# Side-chain substitutions at a nanobody interface with a cytoplasmic protein

Target, a cytoplasmic protein or one domain of it: MHVISRAPFDAATNQFPNQAVALADLYRVIKREMYATPEDMKKRFPSLDRMKYREKWWVIDIGGGHLRVMFFADFERGKIFIKHITSHAEYDRLTEYYRRNKE

Starting nanobody (VHH): QVQLQESGGGLVQAGGSLRLSCAASGTDISKAWNGWYRQAPGKEREFVAAITRGGKTNYADSVKGRFTISRDNAKNTVYLQMNSLKPEDTAVYYCAVIAFYAEEDVLEAYWGQGTQVTVSS

The predicted pose of the binder on its target:
Amino acid sequence: MHVISRAPFDAATNQFPNQAVALADLYRVIKREMYATPEDMKKRFPSLDRMKYREKWWVIDIGGGHLRVMFFADFERGKIFIKHITSHAEYDRLTEYYRRNKE
Amino acid sequence: QVQLQESGGGLVQAGGSLRLSCAASGTDISKAWNGWYRQAPGKEREFVAAITRGGKTNYADSVKGRFTISRDNAKNTVYLQMNSLKPEDTAVYYCAVIAFYAEEDVLEAYWGQGTQVTVSS
């Protein structure tokens, strides 16, 4: 997939130093692999789930469930836009924010 | 090509100390995330310590106050000072570097071959 951009990963390695390897492995995998459908991506990432309050937004768990990676995906064009890389607690707050502030 | 060589492992009695070294080539460790992981037989690899690009350190709870990560940028080498060693510290220790190549789209983890640390009671 074409990943836009790396900056959220760089910031997350500083914010979550003990998850830096999991973040690097995620970046390497998604950059090198192509997913034609959400189902193809879910085979690779069983935790893949759709976000309720943002169209074409998805979430995956990494680092043994310590991190949530929220992203926009265009499977037809093979593009991923990283929106947030957060703790579980911050993910819950962001989900509530998006529920109240639908786009 | 990035290469990492660990050294300084061995057999030590409980309460003893070891200093692990990770000599890097093909990348500038001062601009990288540097870390140590360990793996005991039959267990998953676990995080031990990291030093960020900005020089901030982070430790697993099991090693806090006993282990210290540091680096010597002039020697392009990362260290793990291990004090007050316990039998449960017995593992193969791996250094890891997350390199930031000149291209902004490259973020990769590199691993050493590992060095055995054995702590006897």
């Amino acid at each position: 997939m074409h990943v836009i951009s790396r900056a959220p990963f760089d910031a997350a390695t500083n914010q979550f130093p003990n998850q830096a390897v999991a973040l690097a492995d995620l970046y390497r995998v998604i950059k090198r692999e192509m997913y034609a459908t959400p189902e193809d991506m879910k085979k690779r990432f069983p935790s893949l789930d759709r976000m309720k309050y943002r169209e074409k937004w998805w979430v995956i768990d990494i680092g043994g469930g310590h991190l949530r990676v929220m992203f926009f995906a265009d499977f037809e064009r093979g593009k991923i836009f990283i929106k947030h890389i957060t703790s579980h607690a911050e993910y819950d707050r962001l989900t509530e924010y998006y529920r109240r502030n639908k786009e | 090509q990035v290469q990492l060589q660990e050294s300084g492992g061995g057999l030590v009695q409980a309460g003893g100390s070891l200093r692990l070294s990770c000599a890097a080539s093909g990348t500038d460790i001062s601009k990288a995330w540097n870390g140590w992981y360990r793996q005991a037989p039959g267990k998953e690899r676990e995080f031990v310590a990291a030093i960020t690009r900005g020089g901030k350190t982070n430790y697993a709870d099991s090693v806090k106050g006993r282990f210290t990560i540091s680096r010597d940028n002039a020697k392009n080498t990362v260290y793990l000072q291990m004090n007050s060693l316990k039998p449960e510290d017995t593992a193969v220790y791996y250094c890891a570097v997350i390199a930031f190549y000149a291209e902004e789209d490259v973020l990769e983890a590199y691993w050493g071959q590992g060095t055995q640390v054995t702590v006897s009671s």

The site was a helical surface between target R6 and K31. The binder's CDR1, CDR2 and framework covered target P17, N18, A20 and V21, while CDR3 extended to target R6, F9, D10, A24 and Y27. Numbering is sequential along each chain and follows no antibody scheme. All structures and effects on binding were computed rather than measured.

## The CDR2 edge

The first candidate carried G54Y, at a CDR2 glycine with no stable target contact. Its predicted engagement intensified, and it became the current lead. Y54 lay against target N14, which also gained a hydrogen bond from binder T52, although binder E108 lost its salt bridge to target R32. The ring probably supplied contact surface that glycine lacked.

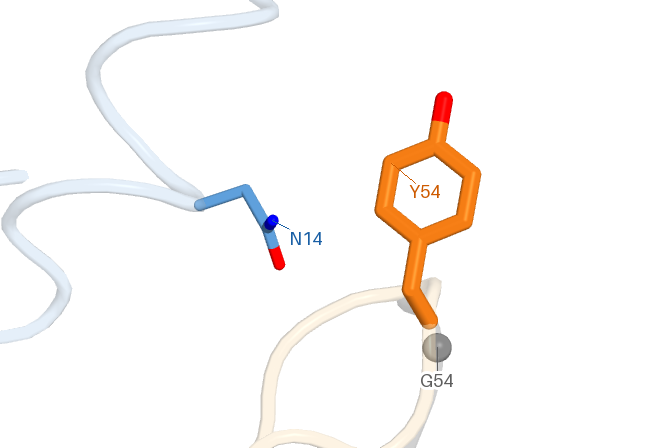
G54Y beside target N14, with the old residue in gray, the new side chain in orange and the target in blue. Each close-up shows one of several predicted models, with close polar atoms joined by dashes; some don't hold up in repeat predictions, and the text doesn't count them.

## CDR2 and the CDR3 loop

A50V+I98V+F100I+D105Y changed residues that touched, respectively, target P17; A20, V21 and A24; D10 and T13; and Y27 and K31. With these substitutions, modelled engagement was severely impaired. V98 no longer reached target A24, I100 only grazed target D10, and Y105 lacked the aspartate's salt bridge to target K31. Reduced packing and the lost charge pair may both have contributed.

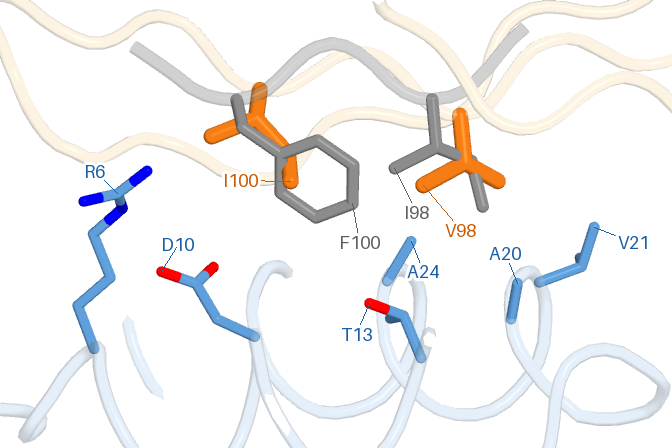
I98V and F100I with target R6, D10, T13, A20, V21 and A24.

Y54T+K56L+L107G replaced two CDR2 residues contacting target N14 and a CDR3 leucine resting on target R6, A24 and Y27. The candidate was predicted to bind far worse than the current lead. It could not be placed reliably on the target, so its contacts were unknown, though removing the ring and the CDR3 leucine plausibly cost much packing.

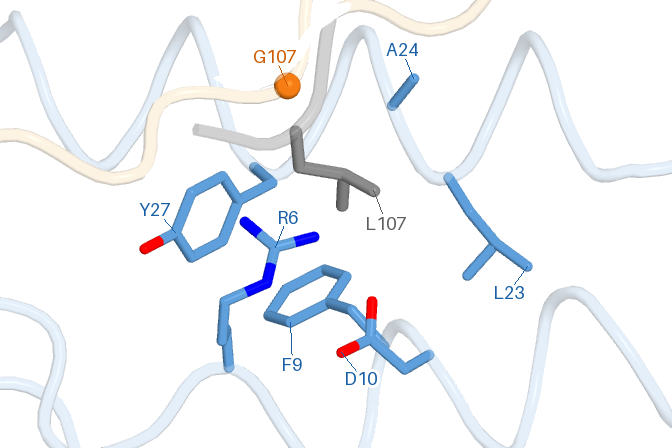
L107G with target R6, F9, A24 and Y27.

D105E+V106T+L107M altered that same leucine and its neighbours. Binder D105 had bonded to target Y27 and K31, and V106 had made a backbone hydrogen bond to target R6. Computed recognition improved, and all three substitutions were carried forward. M107 added target F9 to the leucine's contacts, T106 leaned on target K31, and E105 made only backbone hydrogen bonds. Binder R53 also formed a salt bridge with target D10. The longer, flexible methionine may have fitted the aromatic patch better, but its effect was not isolated.

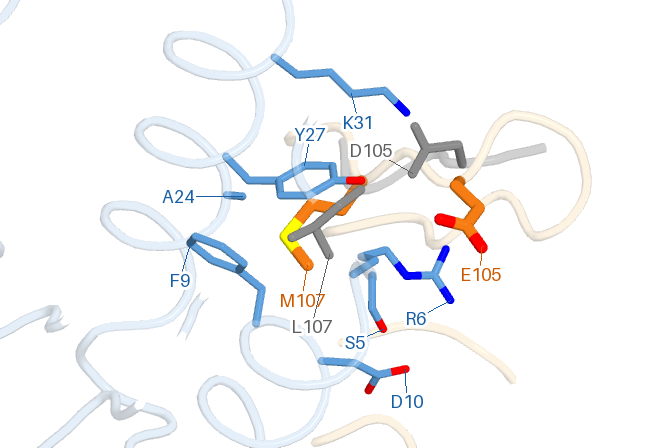
L107M and D105E with target R6, F9, A24, Y27 and K31.

A109L enlarged a CDR3 alanine that had no persistent target contact. Predicted engagement remained steady, and the current lead was retained. L109 reached target V21 while binder I98 lost contact with it, suggesting an exchange of packing with little net gain.

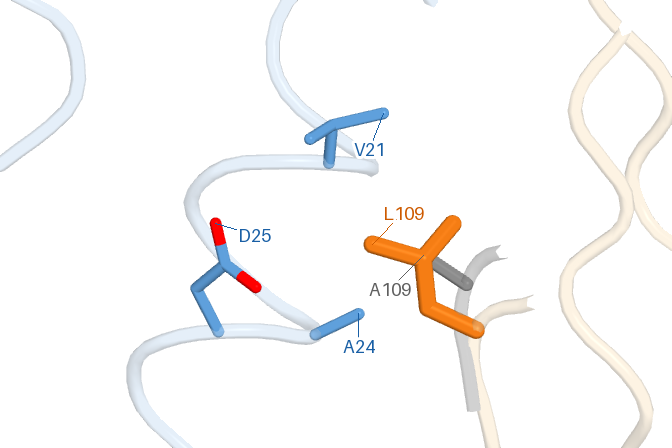
A109L with target V21, A24 and D25.

In K56R+F100V+E105N, the original lysine bonded to the backbone of target N14, the phenylalanine covered target R6, D10 and T13, and the glutamate made backbone hydrogen bonds to target Y27 and K31. Engagement was expected to be impaired. N105 bonded to target R6 and Y27, but R56 merely brushed the surface, V100 kept only target R6, and binder R53 lost its salt bridge. Weaker coverage around target D10 was one possible cause.

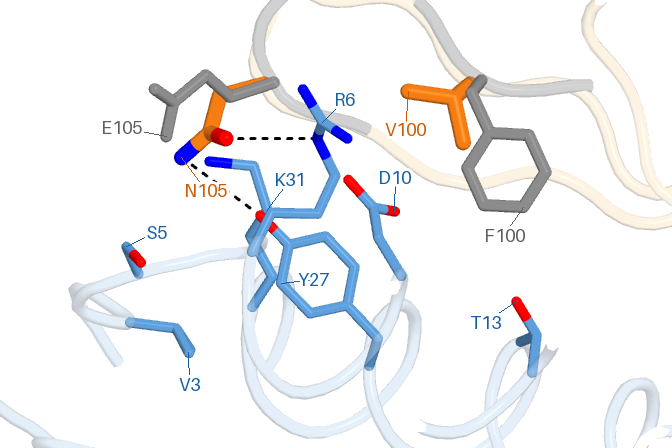
E105N and F100V with target R6, D10, T13, Y27 and K31.

T52H+I98Y+T106E+E108D changed residues contacting, respectively, target N14 and P17; A20, V21 and A24; R6 and K31; and, marginally, R28. The nanobody was predicted to bind far worse. No dependable arrangement of the complex emerged, so crowding by the larger rings at binder positions 52 and 98 remained a conjecture.

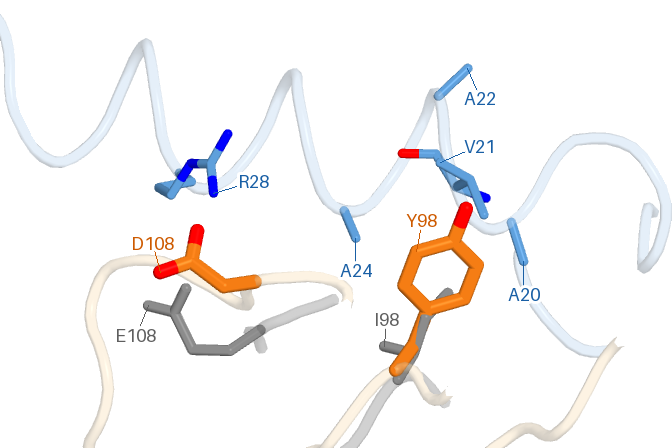
I98Y and E108D laid onto the earlier design's pose, with target A20, V21, A24 and R28.

## CDR1 and the neighbouring loops

K31T+W33Y+A102E+A109L spanned CDR1 and CDR3. Binder W33 had hydrogen-bonded to the backbone of target P17 and covered target A20 and V21. Binder A102 had skimmed target R6, while binder K31 and A109 had no stable contacts. Modelled recognition improved, making this the current lead. Y33 kept the hydrogen bond and lay against target P17 and A20, E102 formed a salt bridge with target R6, and L109 covered target V21 and A24. T31 made no steady contact. The charge pair and redistributed packing probably helped, although their shares could not be separated.

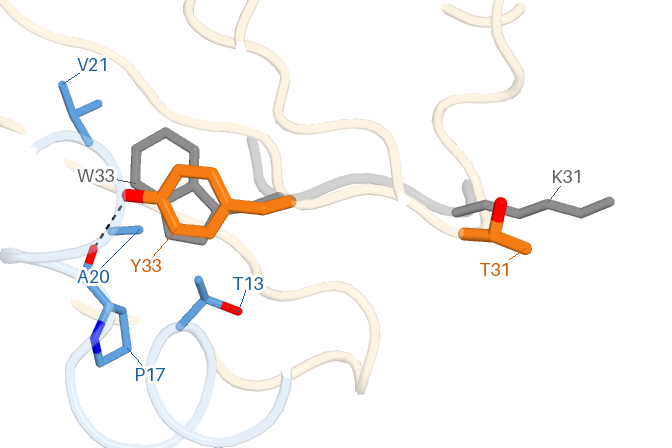
W33Y and K31T with target T13, P17, A20 and V21.

N58S+E105W+M107S replaced a CDR2 asparagine touching target P17, the glutamate whose backbone bonded to target Y27, and the methionine seated among target R6, F9, A24 and Y27. Predicted engagement faded sharply. S58 and W105 preserved their predecessors' contacts, whereas S107 scarcely reached the target. A small polar side chain seemed unable to replace the methionine's hydrophobic packing, though it was not tested alone.

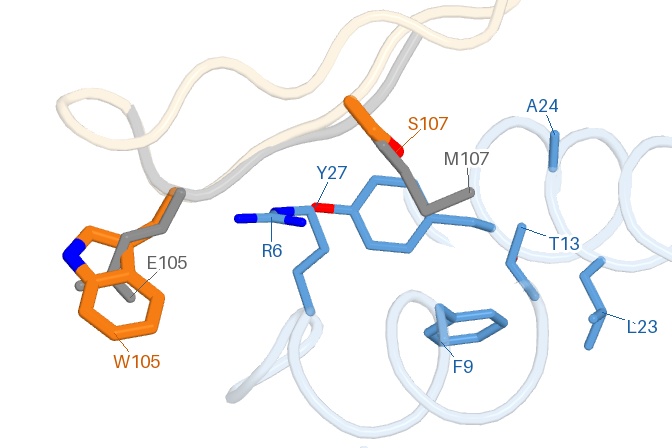
M107S and E105W with target R6, F9, A24 and Y27.

Y33D removed the ring that lay against target P17 and A20 and bonded to the proline's backbone. With this single substitution, computed engagement was severely impaired. D33 bonded to target T13 but lost the tyrosine's contacts, and binder R53 and Y54 lost some of theirs with target D10. Aspartate was probably too short and too charged for this nonpolar patch, and it cannot normally donate a hydrogen bond to a backbone carbonyl.

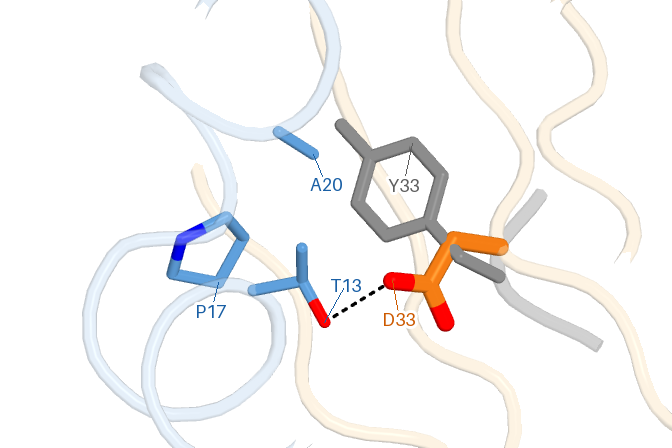
Y33D with target T13, P17 and A20.

I29V shortened a CDR1 residue with no lasting target contact. The candidate was predicted to bind about equally well and was not adopted. V29 also stayed off the interface, which likely explained the tolerance.

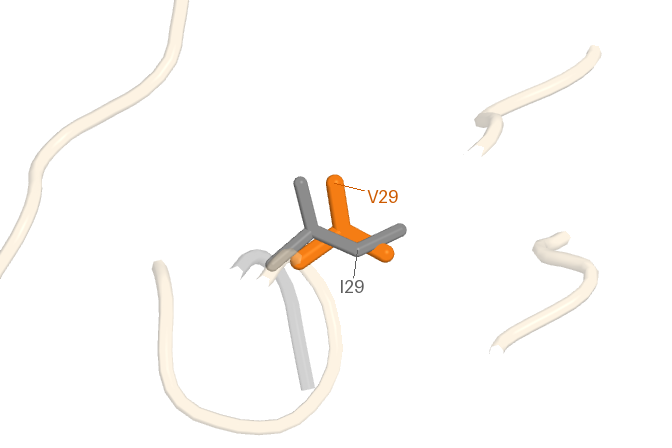
I29V, with no target residue close enough to be drawn.

## The surface around target D10, N14 and P17

N58S was next made alone, at the asparagine resting on target P17. Modelled recognition continued essentially unaltered, and the current lead stood. Serine kept the contact, implying that the earlier loss with N58S+E105W+M107S arose mainly from its CDR3 substitutions.

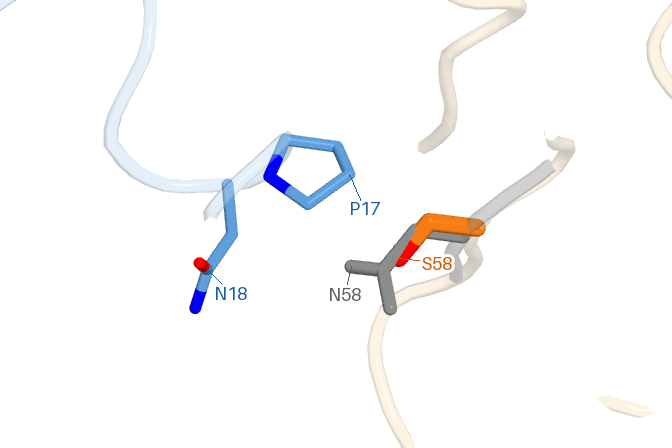
N58S with target P17 and N18.

F100R+Y101I+L109P changed the phenylalanine on target R6 and D10, a tyrosine with a backbone hydrogen bond to target R6, and the leucine on target V21 and A24. Predicted engagement fell steeply. R100 paired with target D10 but sat near the like-charged target R6, and binder R53 lost its own salt bridge. I101 lacked the backbone bond, and P109 kept only target A24. The new charge pair apparently just replaced an existing one while other contacts eroded.

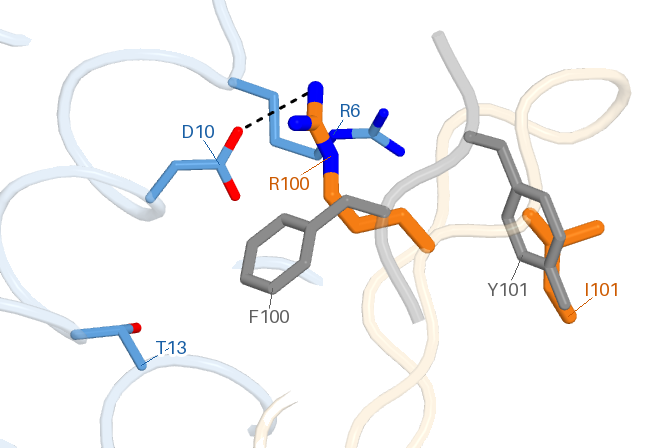
F100R and Y101I with target R6, D10 and T13.

T52A trimmed a CDR2 threonine that hydrogen-bonded to target N14 and touched both it and target P17. Engagement was expected to be impaired. Alanine still touched both residues but could not form the bond, and binder Y54 and K56 lost their hydrogen bonds too. The hydroxyl therefore probably supported a wider polar network.

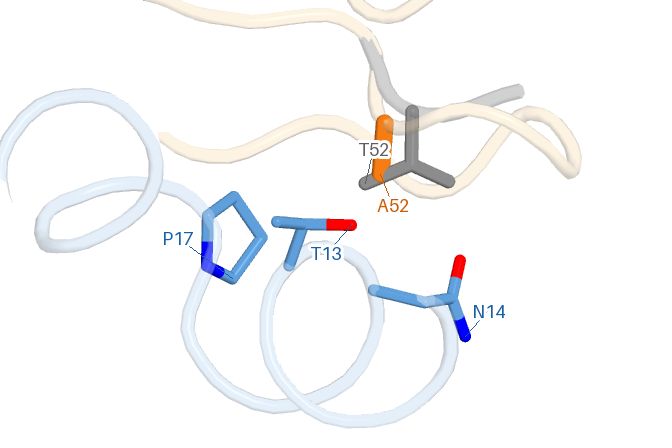
T52A with target T13, N14 and P17.

Y33W+N58S+L109G replaced the tyrosine on target P17 and A20, the asparagine on target P17, and the leucine on target V21 and A24. The nanobody was predicted to bind worse. W33 and S58 maintained the existing contacts, but G109 made none, and binder E102 came near the like-charged target D10. Lost leucine packing was a plausible cause, although a cost from tryptophan could not be excluded.

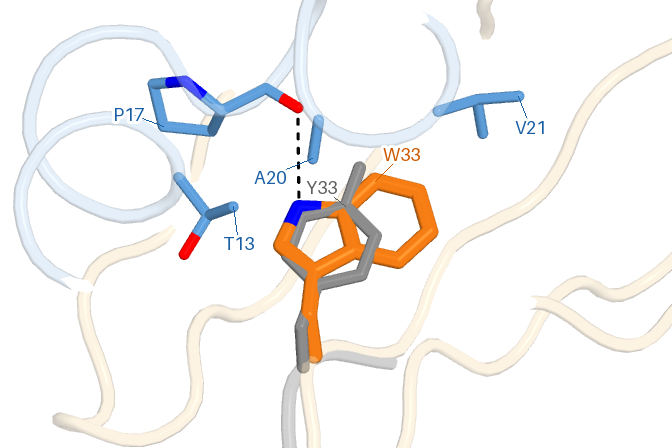
Y33W with target T13, P17, A20 and V21.

T52S+F100Y+Y101F+E105M altered the threonine on target N14 and P17, the phenylalanine on target R6 and D10, and two residues making backbone hydrogen bonds to target R6 and Y27. Computed recognition deteriorated. S52 kept its hydrogen bond but left target P17, and Y100 gained a bond to target T13. Both CDR3 backbone bonds disappeared, as did the bond from binder K56 to target N14, and these losses presumably outweighed the gain.

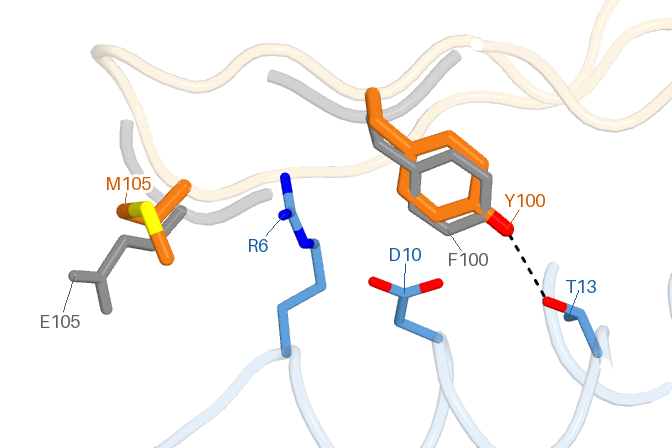
F100Y and E105M with target R6, D10 and T13.

## Other CDR3 and CDR1 positions

E104T removed a CDR3 charge that had no steady partner on the target. Predicted engagement held level, and the current lead was kept. T104 likewise found no partner, suggesting that the charge mattered little to binding.

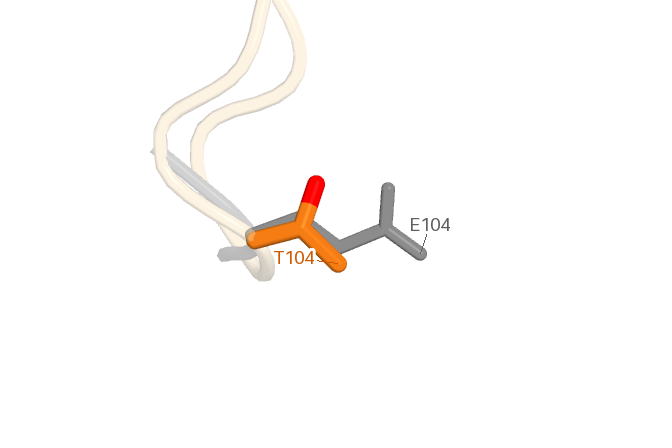
E104T, with no target residue near enough to be shown.

A32S added a hydroxyl to a CDR1 residue lacking stable target contact. Modelled engagement was preserved, and the substitution was not carried forward. S32 also made no stable contact, so its hydroxyl apparently had nothing to bond with on the target.

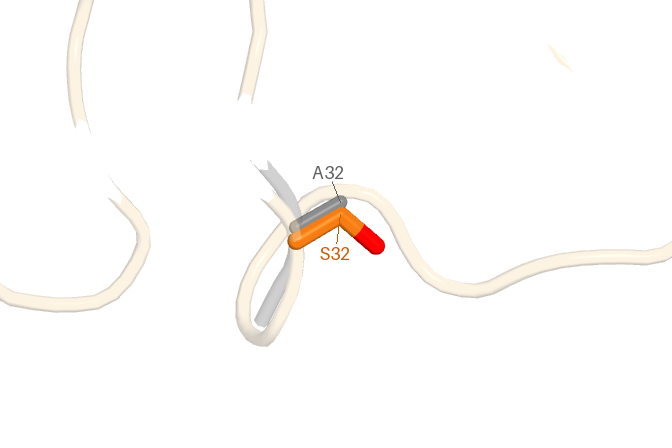
A32S, with no target residue within drawing range.

## The whole interface

The best design overall carried K31T+W33Y+G54Y+A102E+D105E+V106T+L107M+A109L. It was predicted to bind far better than the starting nanobody, and its interface was modelled with confidence.

Final sequence: QVQLQESGGGLVQAGGSLRLSCAASGTDISTAYNGWYRQAPGKEREFVAAITRYGKTNYADSVKGRFTISRDNAKNTVYLQMNSLKPEDTAVYYCAVIAFYEEEETMELYWGQGTQVTVSS

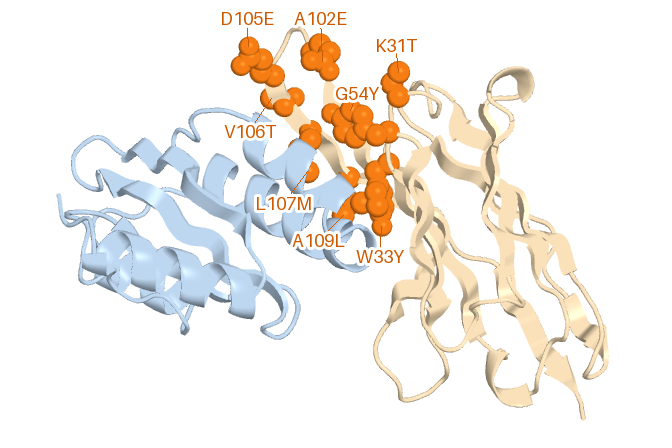
The final complex, with the target in pale blue, the binder in pale orange and side chains that differ from the start as orange spheres.

The predictions favored nonpolar coverage of target P17, A20, V21 and A24. On the binder, this came from an aromatic hydrogen-bond donor at position 33, aliphatic I98 and L109, and framework Y37, F47 and W111, although L109 brought no gain alone. They also favored a long hydrophobic residue at binder position 107 against target F9 and Y27, and phenylalanine at 100 over target R6 and D10. The preferences at 98, 100 and 107 were inferred from combined substitutions.

Around this core, the favored binder had threonine at 52 and tyrosine at 54 beside target N14, with R53 opposite target D10 and E102 opposite target R6. Its CDR3 also kept backbone hydrogen bonds to target R6 and Y27. Binder positions 29, 32, 58 and 104 tolerated the substitutions tried. The predictions argued directly against aspartate at 33 and alanine at 52. Less directly, they argued against small residues at 107, a bulky ring at 98, aliphatic or positive residues at 100, and glycine or proline at 109.